Mutations in an antibody Fv modelled against a NarL/FixJ family response regulator

The target is a DNA-binding NarL/FixJ family response regulator from Actinoplanes, possibly a single domain of it.

Target sequence: MPASGTSDRPRLTPREHAILELLAQGFTARAMARRLGVAPATVSKHLQNVYRKLGTSDRLVTVLTAQRLRILP

Starting Fv, numbered sequentially along each chain: VH: EVKLEESGGGLVQPGGSMKLSCAASGFSFGYFKMDWVRQSPEKGLEWVAEIKSKAKNYATNYAESVKGRFTISRDDSRSVVYLQMNNLKPEDTGIYYCTGILLVYWGQGTTLTVSS VL: DIVLTQSPASLAVSLGQRATISCRASESVYKDGDDLLNWFQQKAGQPPKFLIYAASNLFSGVPARFSGSGSGTDFSLIIHPVEEDDTAVYFCQQEAKIPWTFGGGTKLEIK

This is the structural model for those sequences.
């Protein structure tokens, strides 16, 4: 899909991208926190940012949106 | 697709040394802890060592049976994990797996045989 | 060290039936709000495959016929209905206390 100015990918930080990778695998927030070695509140903050940047509020839609935008494979 | 590929195994005499490598791809390697796990018929699956992410200052932990002989390390720029194994014993014989994201992903393993 | 004891060591189950595999921990694996007990499947000639985490959460891509239950020290992996593809050795593993330890494995065969 050719990019236009209106379909450009949101820019996730590397940490937000790592969070999105775990979200795609269906991990709970506590499980994500353990795998990243951070507090659950930190995971929640990054998830809120990912949802905001992708314009979503649901895991499935978020993962599908990220795949459509080629942020995830 | 997450991929982990171990290399460096082989035959070595007791008291010898060997270094294993694990090339990783398909995930944000630098944000996750990496582990080595080995498997033998006698002892089953046995955790060997872990190395934490840069955010945790690359802290390491080892199984008691390998402390002082094995050293785990990583190179985040190359997405590689290493296991330096010194003073090898027959009890170290087994398949060595590289694992990632708290044992979620596993390589195919590389076989170490410590025998005369 | 937390010792994980699996039973039975092996079982044979008919196609379509239920397989139940037990894992008992020598001390509680409850930590930080979860029972930190995972399950793995290993087929001959392959590495272990991650199935279930935190006692009962199914990992992505694992068939729904797999389920996990239990808390504290007593856990079960349940496969229902059993299919041909389920022939494997199954391991429990804990992440509550270093060193991370595994059960001895349970071999499942299809009659």
């Amino acid at each position: 899909m050719p990019a236009s100015g209106t379909s450009d990918r949101p820019r996730l930080t590397p940490r937000e991208h790592a969070i999105l990778e775990l979200l795609a695998q269906g991990f709970t927030a506590r499980a994500m926190a353990r795998r990243l070695g951070v507090a659950p509140a930190t995971v929640s903050k990054h998830l809120q940012n990912v949802y905001r940047k992708l314009g979503t509020s649901d895991r499935l839609v978020t993962v599908l949106t990220a795949q459509r935008l080629r942020i995830l494979p | 697709e997450v991929k982990l590929e171990e290399s460096g195994g082989g035959l070595v005499q007791p008291g010898g040394s060997m270094k294993l490598s694990c090339a990783a791809s398909g995930f944000s390697f630098g944000y996750f802890k990496m582990d080595w796990v080995r498997q033998s018929p006698e002892k089953g699956l046995e955790w060997v060592a872990e190395i934490k992410s840069k955010a945790k200052n690359y802290a390491t932990n080892y199984a008691e049976s390998v402390k002082g002989r094995f050293t785990i390390s990583r190179d985040d720029s190359r997405s590689v994990v290493y296991l330096q194994m010194n003073n090898l014993k027959p009890e170290d014989t087994g398949i060595y797996y590289c694992t990632g994201i708290l044992l979620v992903y596993w390589g195919q393993g590389t076989t170490l045989t410590v025998s005369s | 060290d937390i010792v994980l004891t699996q039973s039975p060591a092996s079982l044979a189950v008919s196609l379509g039936q239920r397989a139940t595999i037990s894992c008992r921990a020598s001390e509680s694996v409850y930590k930080d709000g979860d029972d930190l007990l995972n399950w793995f499947q290993q087929k001959a000639g392959q590495p272990p495959k991650f199935l279930i985490y935190a006692a009962s959460n199914l990992f992505s891509g694992v068939p729904a016929r797999f389920s996990g239950s239990g808390s504290g020290t007593d856990f079960s992996l349940i496969i229902h209905p059993v299919e041909e593809d389920d022939t494997a050795v199954y391991f429990c593993q804990q992440e509550a206390k270093i060193p991370w330890t595994f059960g001895g494995g349970t071999k499942l065969e299809i009659k």

All structures and binding effects here are computational predictions, and none comes from experiment.

Trial 1, heavy F27->R, is strongly disfavored by the calculation. In the parent, the best design so far, this CDR-H1 phenylalanine only grazes target E21, and arginine does no more despite its complementary charge. The losses lie elsewhere: heavy S28 gives up its backbone hydrogen bond to target E21, heavy F32 leaves target R35, and heavy V104 leaves target F27. The phenylalanine probably supports the loop shape that positions other residues.

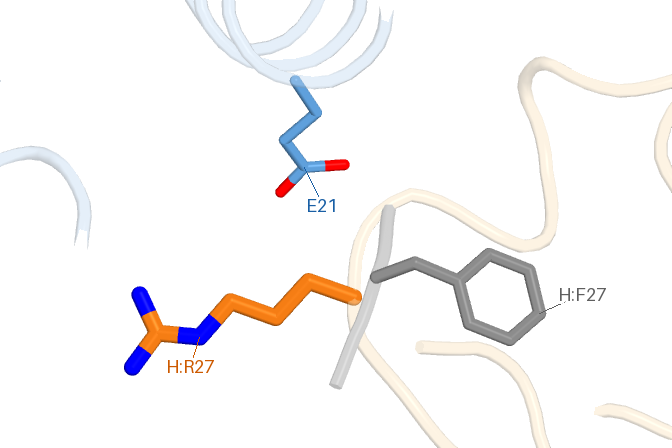
Heavy F27->R near target E21, with the old side chain in gray, the new one in orange and target residues in blue. Dashes in these pictures mark polar contacts in a single prediction; only those that persist from model to model count as bonds in the text.

In trial 2, heavy I101->F underperforms in silico. The CDR-H3 isoleucine lies against target R35 and hydrogen bonds to it through the backbone. Phenylalanine keeps the bond but trades the side-chain contact for one with target L22. Pairing an aromatic ring with leucine is chemically reasonable, yet it apparently does not make up for the lost fit against the arginine.

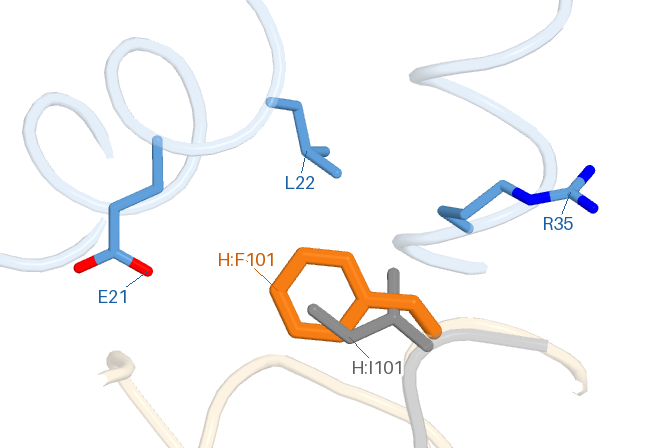
Heavy I101->F with target E21, L22 and R35.

Trial 3, heavy F32->R, is far inferior by the score. The CDR-H1 phenylalanine rests on target A18, L22, R35 and L36, a largely nonpolar patch spanning two helices. With arginine, the complex cannot be modelled reliably, so its contacts are unknown. A positive charge is presumably unwelcome among these aliphatic groups and beside another arginine.

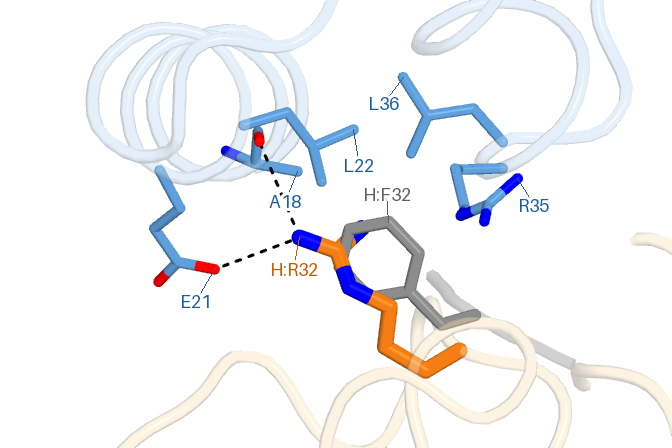
Heavy F32->R with target A18, E21, L22, R35 and L36.

The calculation strongly disfavors heavy F32->M in trial 4. Methionine still reaches target L22 and L36 but loses A18 and R35, and the backbone hydrogen bond from heavy I101 to target R35 disappears. Hydrophobic character alone seems insufficient, since a slender, flexible chain covers less of the patch than the flat ring does.

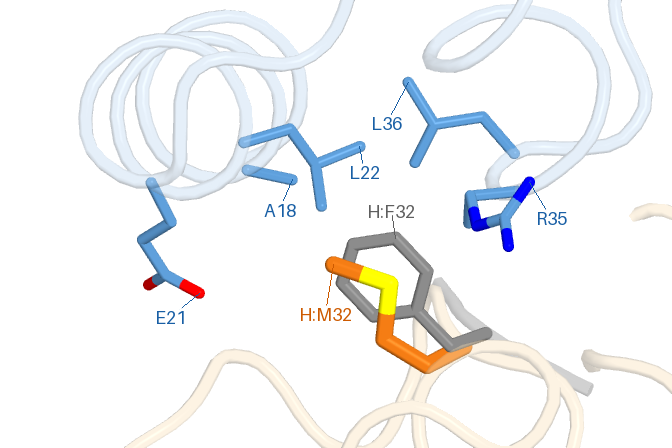
Heavy F32->M with target A18, E21, L22, R35 and L36.

Trial 5, heavy L102->M, outperforms the parent in silico. Leucine at this CDR-H3 position touches target R35, while methionine lies against both R34 and R35. Arginine has a nonpolar stem beneath its charged tip, and a longer, unbranched side chain is plausibly better able to settle along these neighboring residues. Heavy M102 becomes part of the parent.

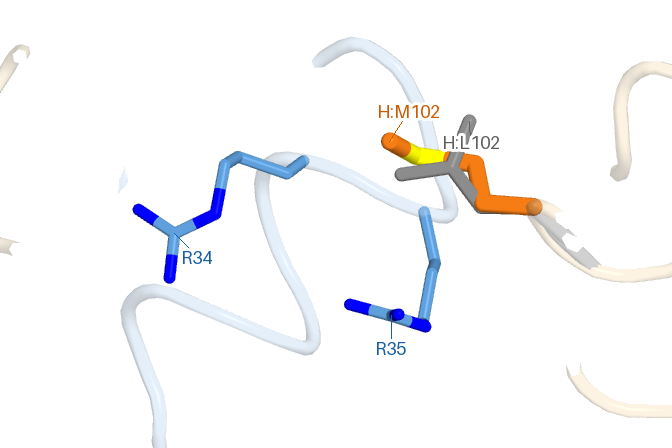
Heavy L102->M with target R34 and R35.

In trial 6, light D32->Y is level with the parent by the score. Both aspartate and tyrosine at this CDR-L1 position make only glancing contact with target R30 and R34. Elsewhere, light E95 switches its salt bridge from target R35 to R34, and heavy V104 loses contact with R35. The position appears peripheral enough to tolerate very different chemistry, and the parent keeps its aspartate.

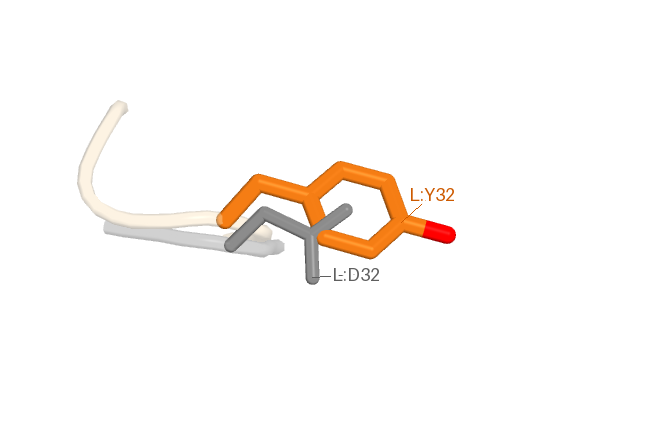
Light D32->Y, with no target residue close enough to be drawn.

Heavy V104->T, trial 7, is favored by the calculation. The CDR-H3 valine makes nonpolar contact with target F27 and R35. Threonine has nearly the same shape, with a hydroxyl in place of a methyl group, and exchanges those contacts for a hydrogen bond to R35. The salt bridge from light E95 to target R35 is lost as well, which suggests that a well-placed neutral partner can serve this arginine better than the previous arrangement did. Heavy T104 is carried forward alongside M102.

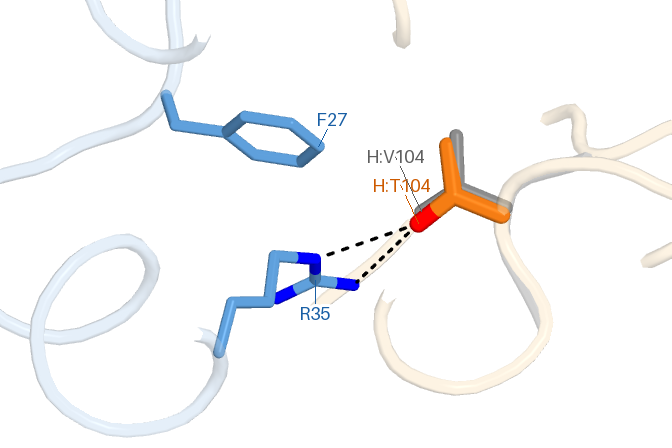
Heavy V104->T with target F27 and R35.

Trial 8, light L36->D, is inferior by the score. The CDR-L1 leucine leans against target R34, and aspartate replaces that contact with a salt bridge. The backbone hydrogen bond to target R30 also passes from light G33 to light D32. Because light D34 already pairs with target R34, another carboxylate may add too little to repay its loss of hydration and the removal of nonpolar cover.

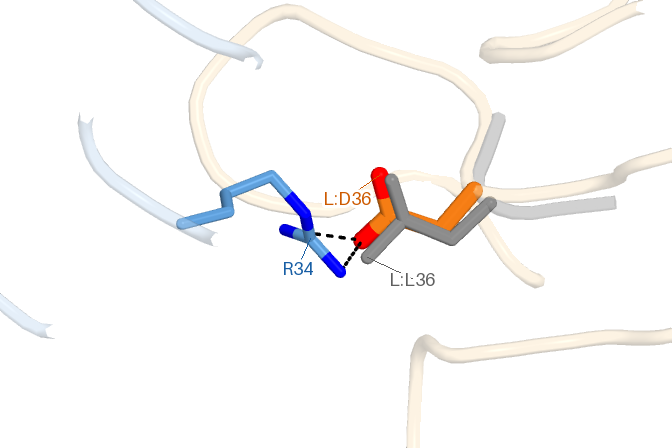
Light L36->D with target R34.

In trial 9, heavy S28->G underperforms by a wide margin in silico. This CDR-H1 serine touches target A18 and hydrogen bonds to target E21 through both its backbone and its side chain. Glycine retains only the backbone bond. The hydroxyl's hold on the glutamate is probably important, and glycine may also loosen the loop.

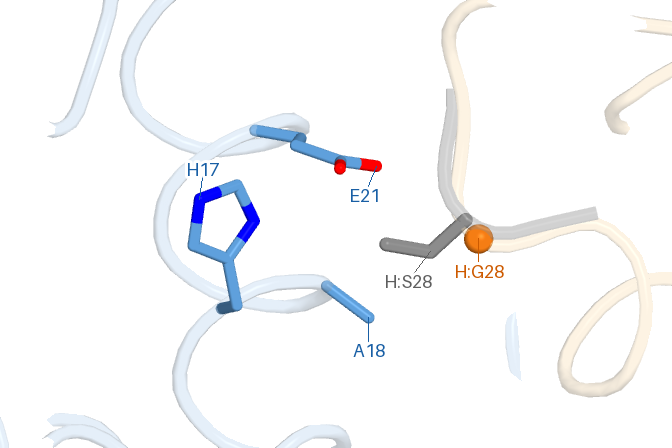
Heavy S28->G with target H17, A18 and E21.

Trial 10 combines heavy F32->I + heavy Y105->L and is heavily disfavored by the calculation. Isoleucine merely brushes target L36, abandoning most of the phenylalanine's patch. Leucine in CDR-H3 cannot reproduce the tyrosine's hydrogen bond to target Q25 and finds no lasting contact. Heavy I101 gains contact with target L22 but loses its backbone bond to R35, while light E95 regains its salt bridge to R35 and light D34 no longer lies against R30. The loss cannot be divided between the mutations, although it agrees with the earlier results at heavy 32.

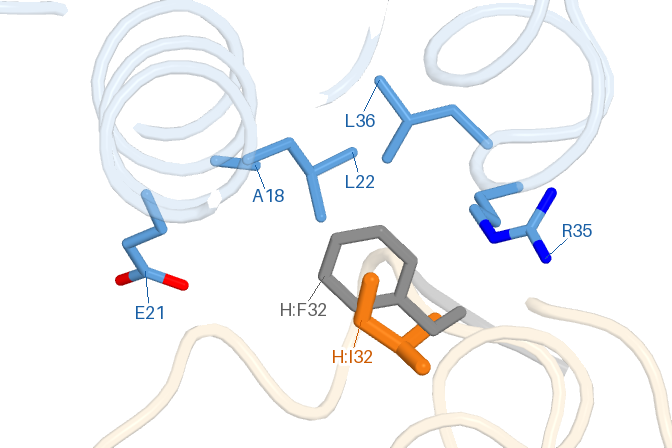
Heavy F32->I with target A18, E21, L22, R35 and L36.

Heavy F32->W, in trial 11, is markedly inferior by the score. Tryptophan preserves aromatic character, but no dependable placement of the complex emerges, so there are no new contacts to compare. Its larger ring system may not fit where phenylalanine meets target A18, L22, R35 and L36. Together with the other replacements, this suggests a site that selects for shape as well as hydrophobicity.

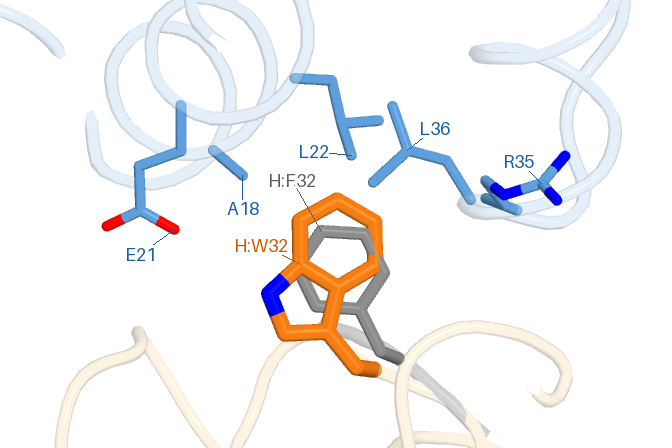
Heavy F32->W with target A18, E21, L22, R35 and L36.

In trial 12, heavy S28->M + light F59->S underperforms the parent in silico. Methionine spreads across target P14, H17, A18 and E21 and keeps the backbone bond to E21, but lacks the serine's side-chain bond. In CDR-L2, phenylalanine lies against target Q25 and F27, whereas serine only skims Q25. Light S60 gains a hydrogen bond between its backbone and that of target Q25, while the heavy I101 backbone bond to R35 and the close fit of light D34 against R30 are lost. The methionine's wider footprint evidently does not offset the losses, though neither mutation can be blamed alone.

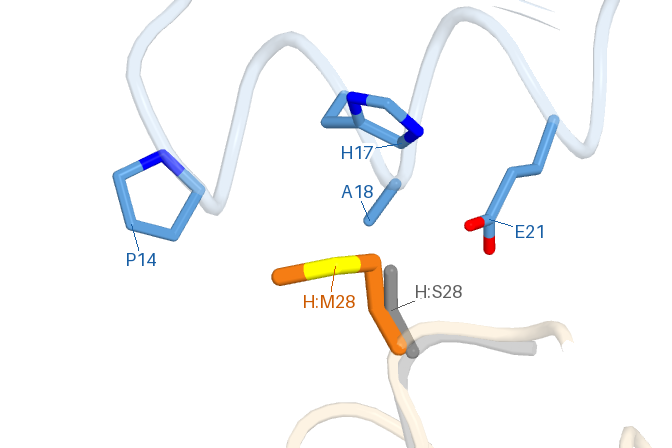
Heavy S28->M with target P14, H17, A18 and E21.

Trial 13, heavy I101->D, is strongly disfavored by the calculation. Aspartate preserves the isoleucine's backbone bond and side-chain contact with target R35 and adds a salt bridge to it. However, heavy K56 loses its hydrogen bond to the backbone of target G37, and heavy Y105 loses its bond to target Q25. The local contacts alone do not explain the result. Placing a charge near target L22 and F27 may be costly and may disturb the fit farther away.

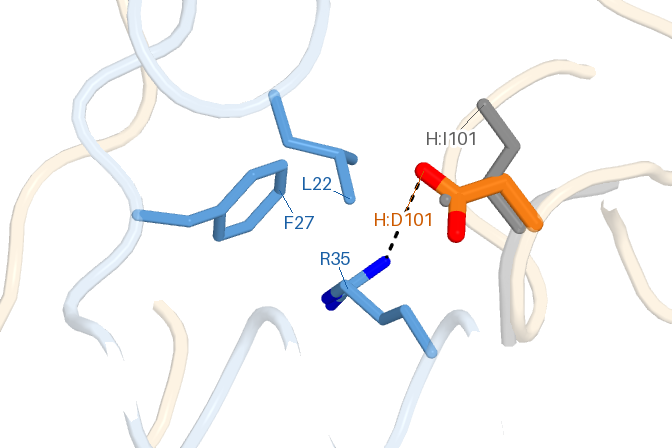
Heavy I101->D with target L22, F27 and R35.

Trial 14 pairs heavy Y31->E + heavy K56->H and is superior by the score. The CDR-H1 tyrosine rests on target P14, R15 and A18. Glutamate keeps the contacts with P14 and A18 and engages R15 through a salt bridge. In CDR-H2, lysine touches target G37 and hydrogen bonds to its backbone, and histidine does the same while also bonding to the backbone of L36, at the end of a helix. Both mutations also make the Fv less positive, which may suit this arginine-rich surface. Their separate contributions are unknown, and both enter the parent.

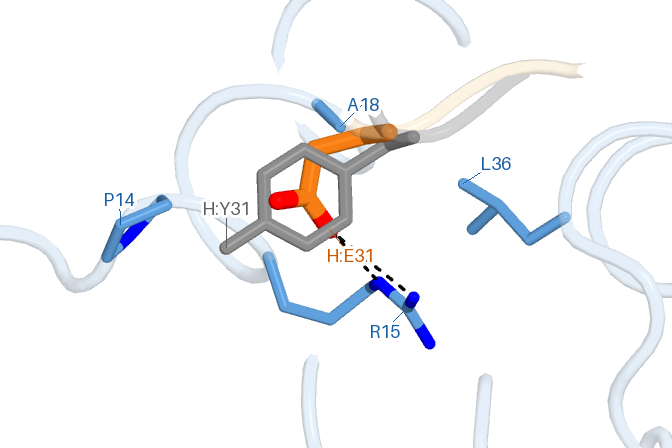
Heavy Y31->E with target P14, R15, A18 and L36.

In trial 15, heavy S28->L falls far below the parent by the score. The modelled complex is too uncertain for contacts to be assigned. Like glycine and methionine, leucine has no hydroxyl to offer target E21, so the result is consistent with a preference for the serine's side-chain hydrogen bond.

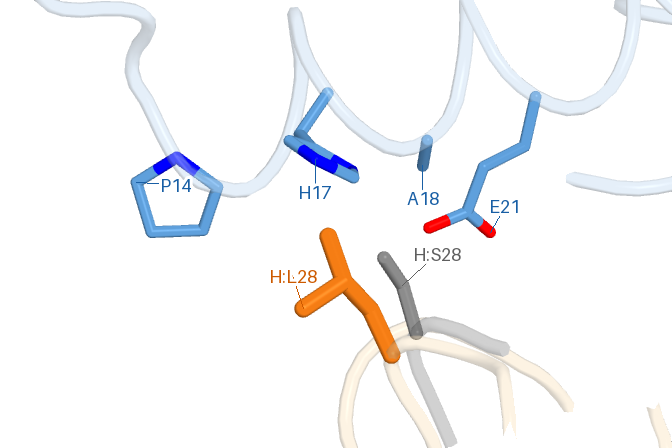
Heavy S28->L, with the variant laid onto the earlier design's pose beside target P14, H17, A18 and E21.

Heavy I101->P, trial 16, greatly underperforms in silico. Where isoleucine holds target R35 through backbone and side chain, proline makes no persistent contact, and the Fv shifts on the target. Heavy H56 loses its bond to the backbone of target L36, and heavy M102 separates from target R34. Proline lacks an amide hydrogen and restricts backbone geometry, so it probably distorts this part of CDR-H3.

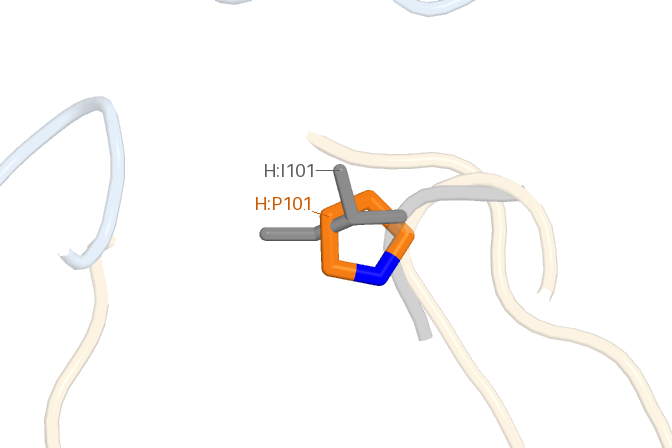
Heavy I101->P, with the old binder laid onto the new pose and no target residue close enough to be drawn.

The best design overall is the one from trial 14, carrying heavy Y31->E + K56->H + L102->M + V104->T and an unchanged light chain. The calculation strongly favors it over the starting Fv, and its interface is predicted with confidence.

Final Fv: VH: EVKLEESGGGLVQPGGSMKLSCAASGFSFGEFKMDWVRQSPEKGLEWVAEIKSKAHNYATNYAESVKGRFTISRDDSRSVVYLQMNNLKPEDTGIYYCTGIMLTYWGQGTTLTVSS VL: DIVLTQSPASLAVSLGQRATISCRASESVYKDGDDLLNWFQQKAGQPPKFLIYAASNLFSGVPARFSGSGSGTDFSLIIHPVEEDDTAVYFCQQEAKIPWTFGGGTKLEIK

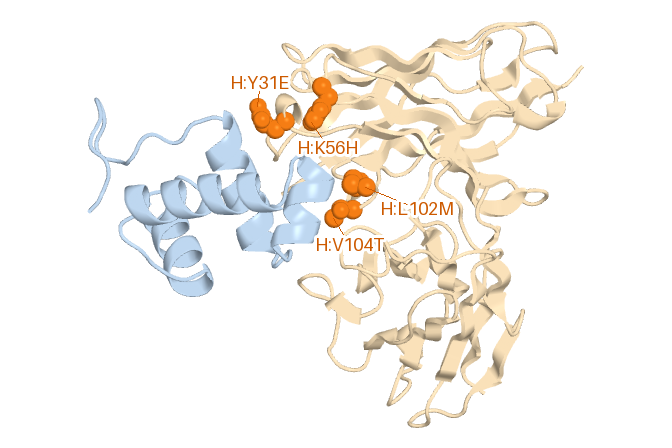
The whole final complex, with the target in pale blue, the binder in pale orange and side chains that differ from the start as orange spheres.

For this target, the predictions favor a binder anchored by phenylalanine at heavy 32, on the patch formed by target A18, L22, R35 and L36, and by serine at heavy 28, hydrogen bonded to target E21. Heavy F27 is best kept as likely support for that loop. Around target R34 and R35, they favor neutral CDR-H3 side chains: isoleucine at heavy 101 with its backbone bond intact, flexible methionine at 102 and a threonine hydroxyl at 104. Glutamate at heavy 31, facing target R15, and histidine at heavy 56, facing the backbone of target L36 and G37, are favored as a pair.

In the predicted complex, light D34 supplies the negative charge for target R30 and R34, and light L36 provides nonpolar cover for R34. Light F50, Y53 and F59 gather around target F27, and heavy Y105 hydrogen bonds to target Q25, although none of these aromatic residues is tested alone.

The predictions argue against charged, aliphatic or larger replacements at heavy 32, removal of the hydroxyl at heavy 28, and phenylalanine or proline at heavy 101. They also argue against adding an acid simply because an arginine is near: aspartate at heavy 101 or light 36 forms the expected salt bridge and is still disfavored by the calculation.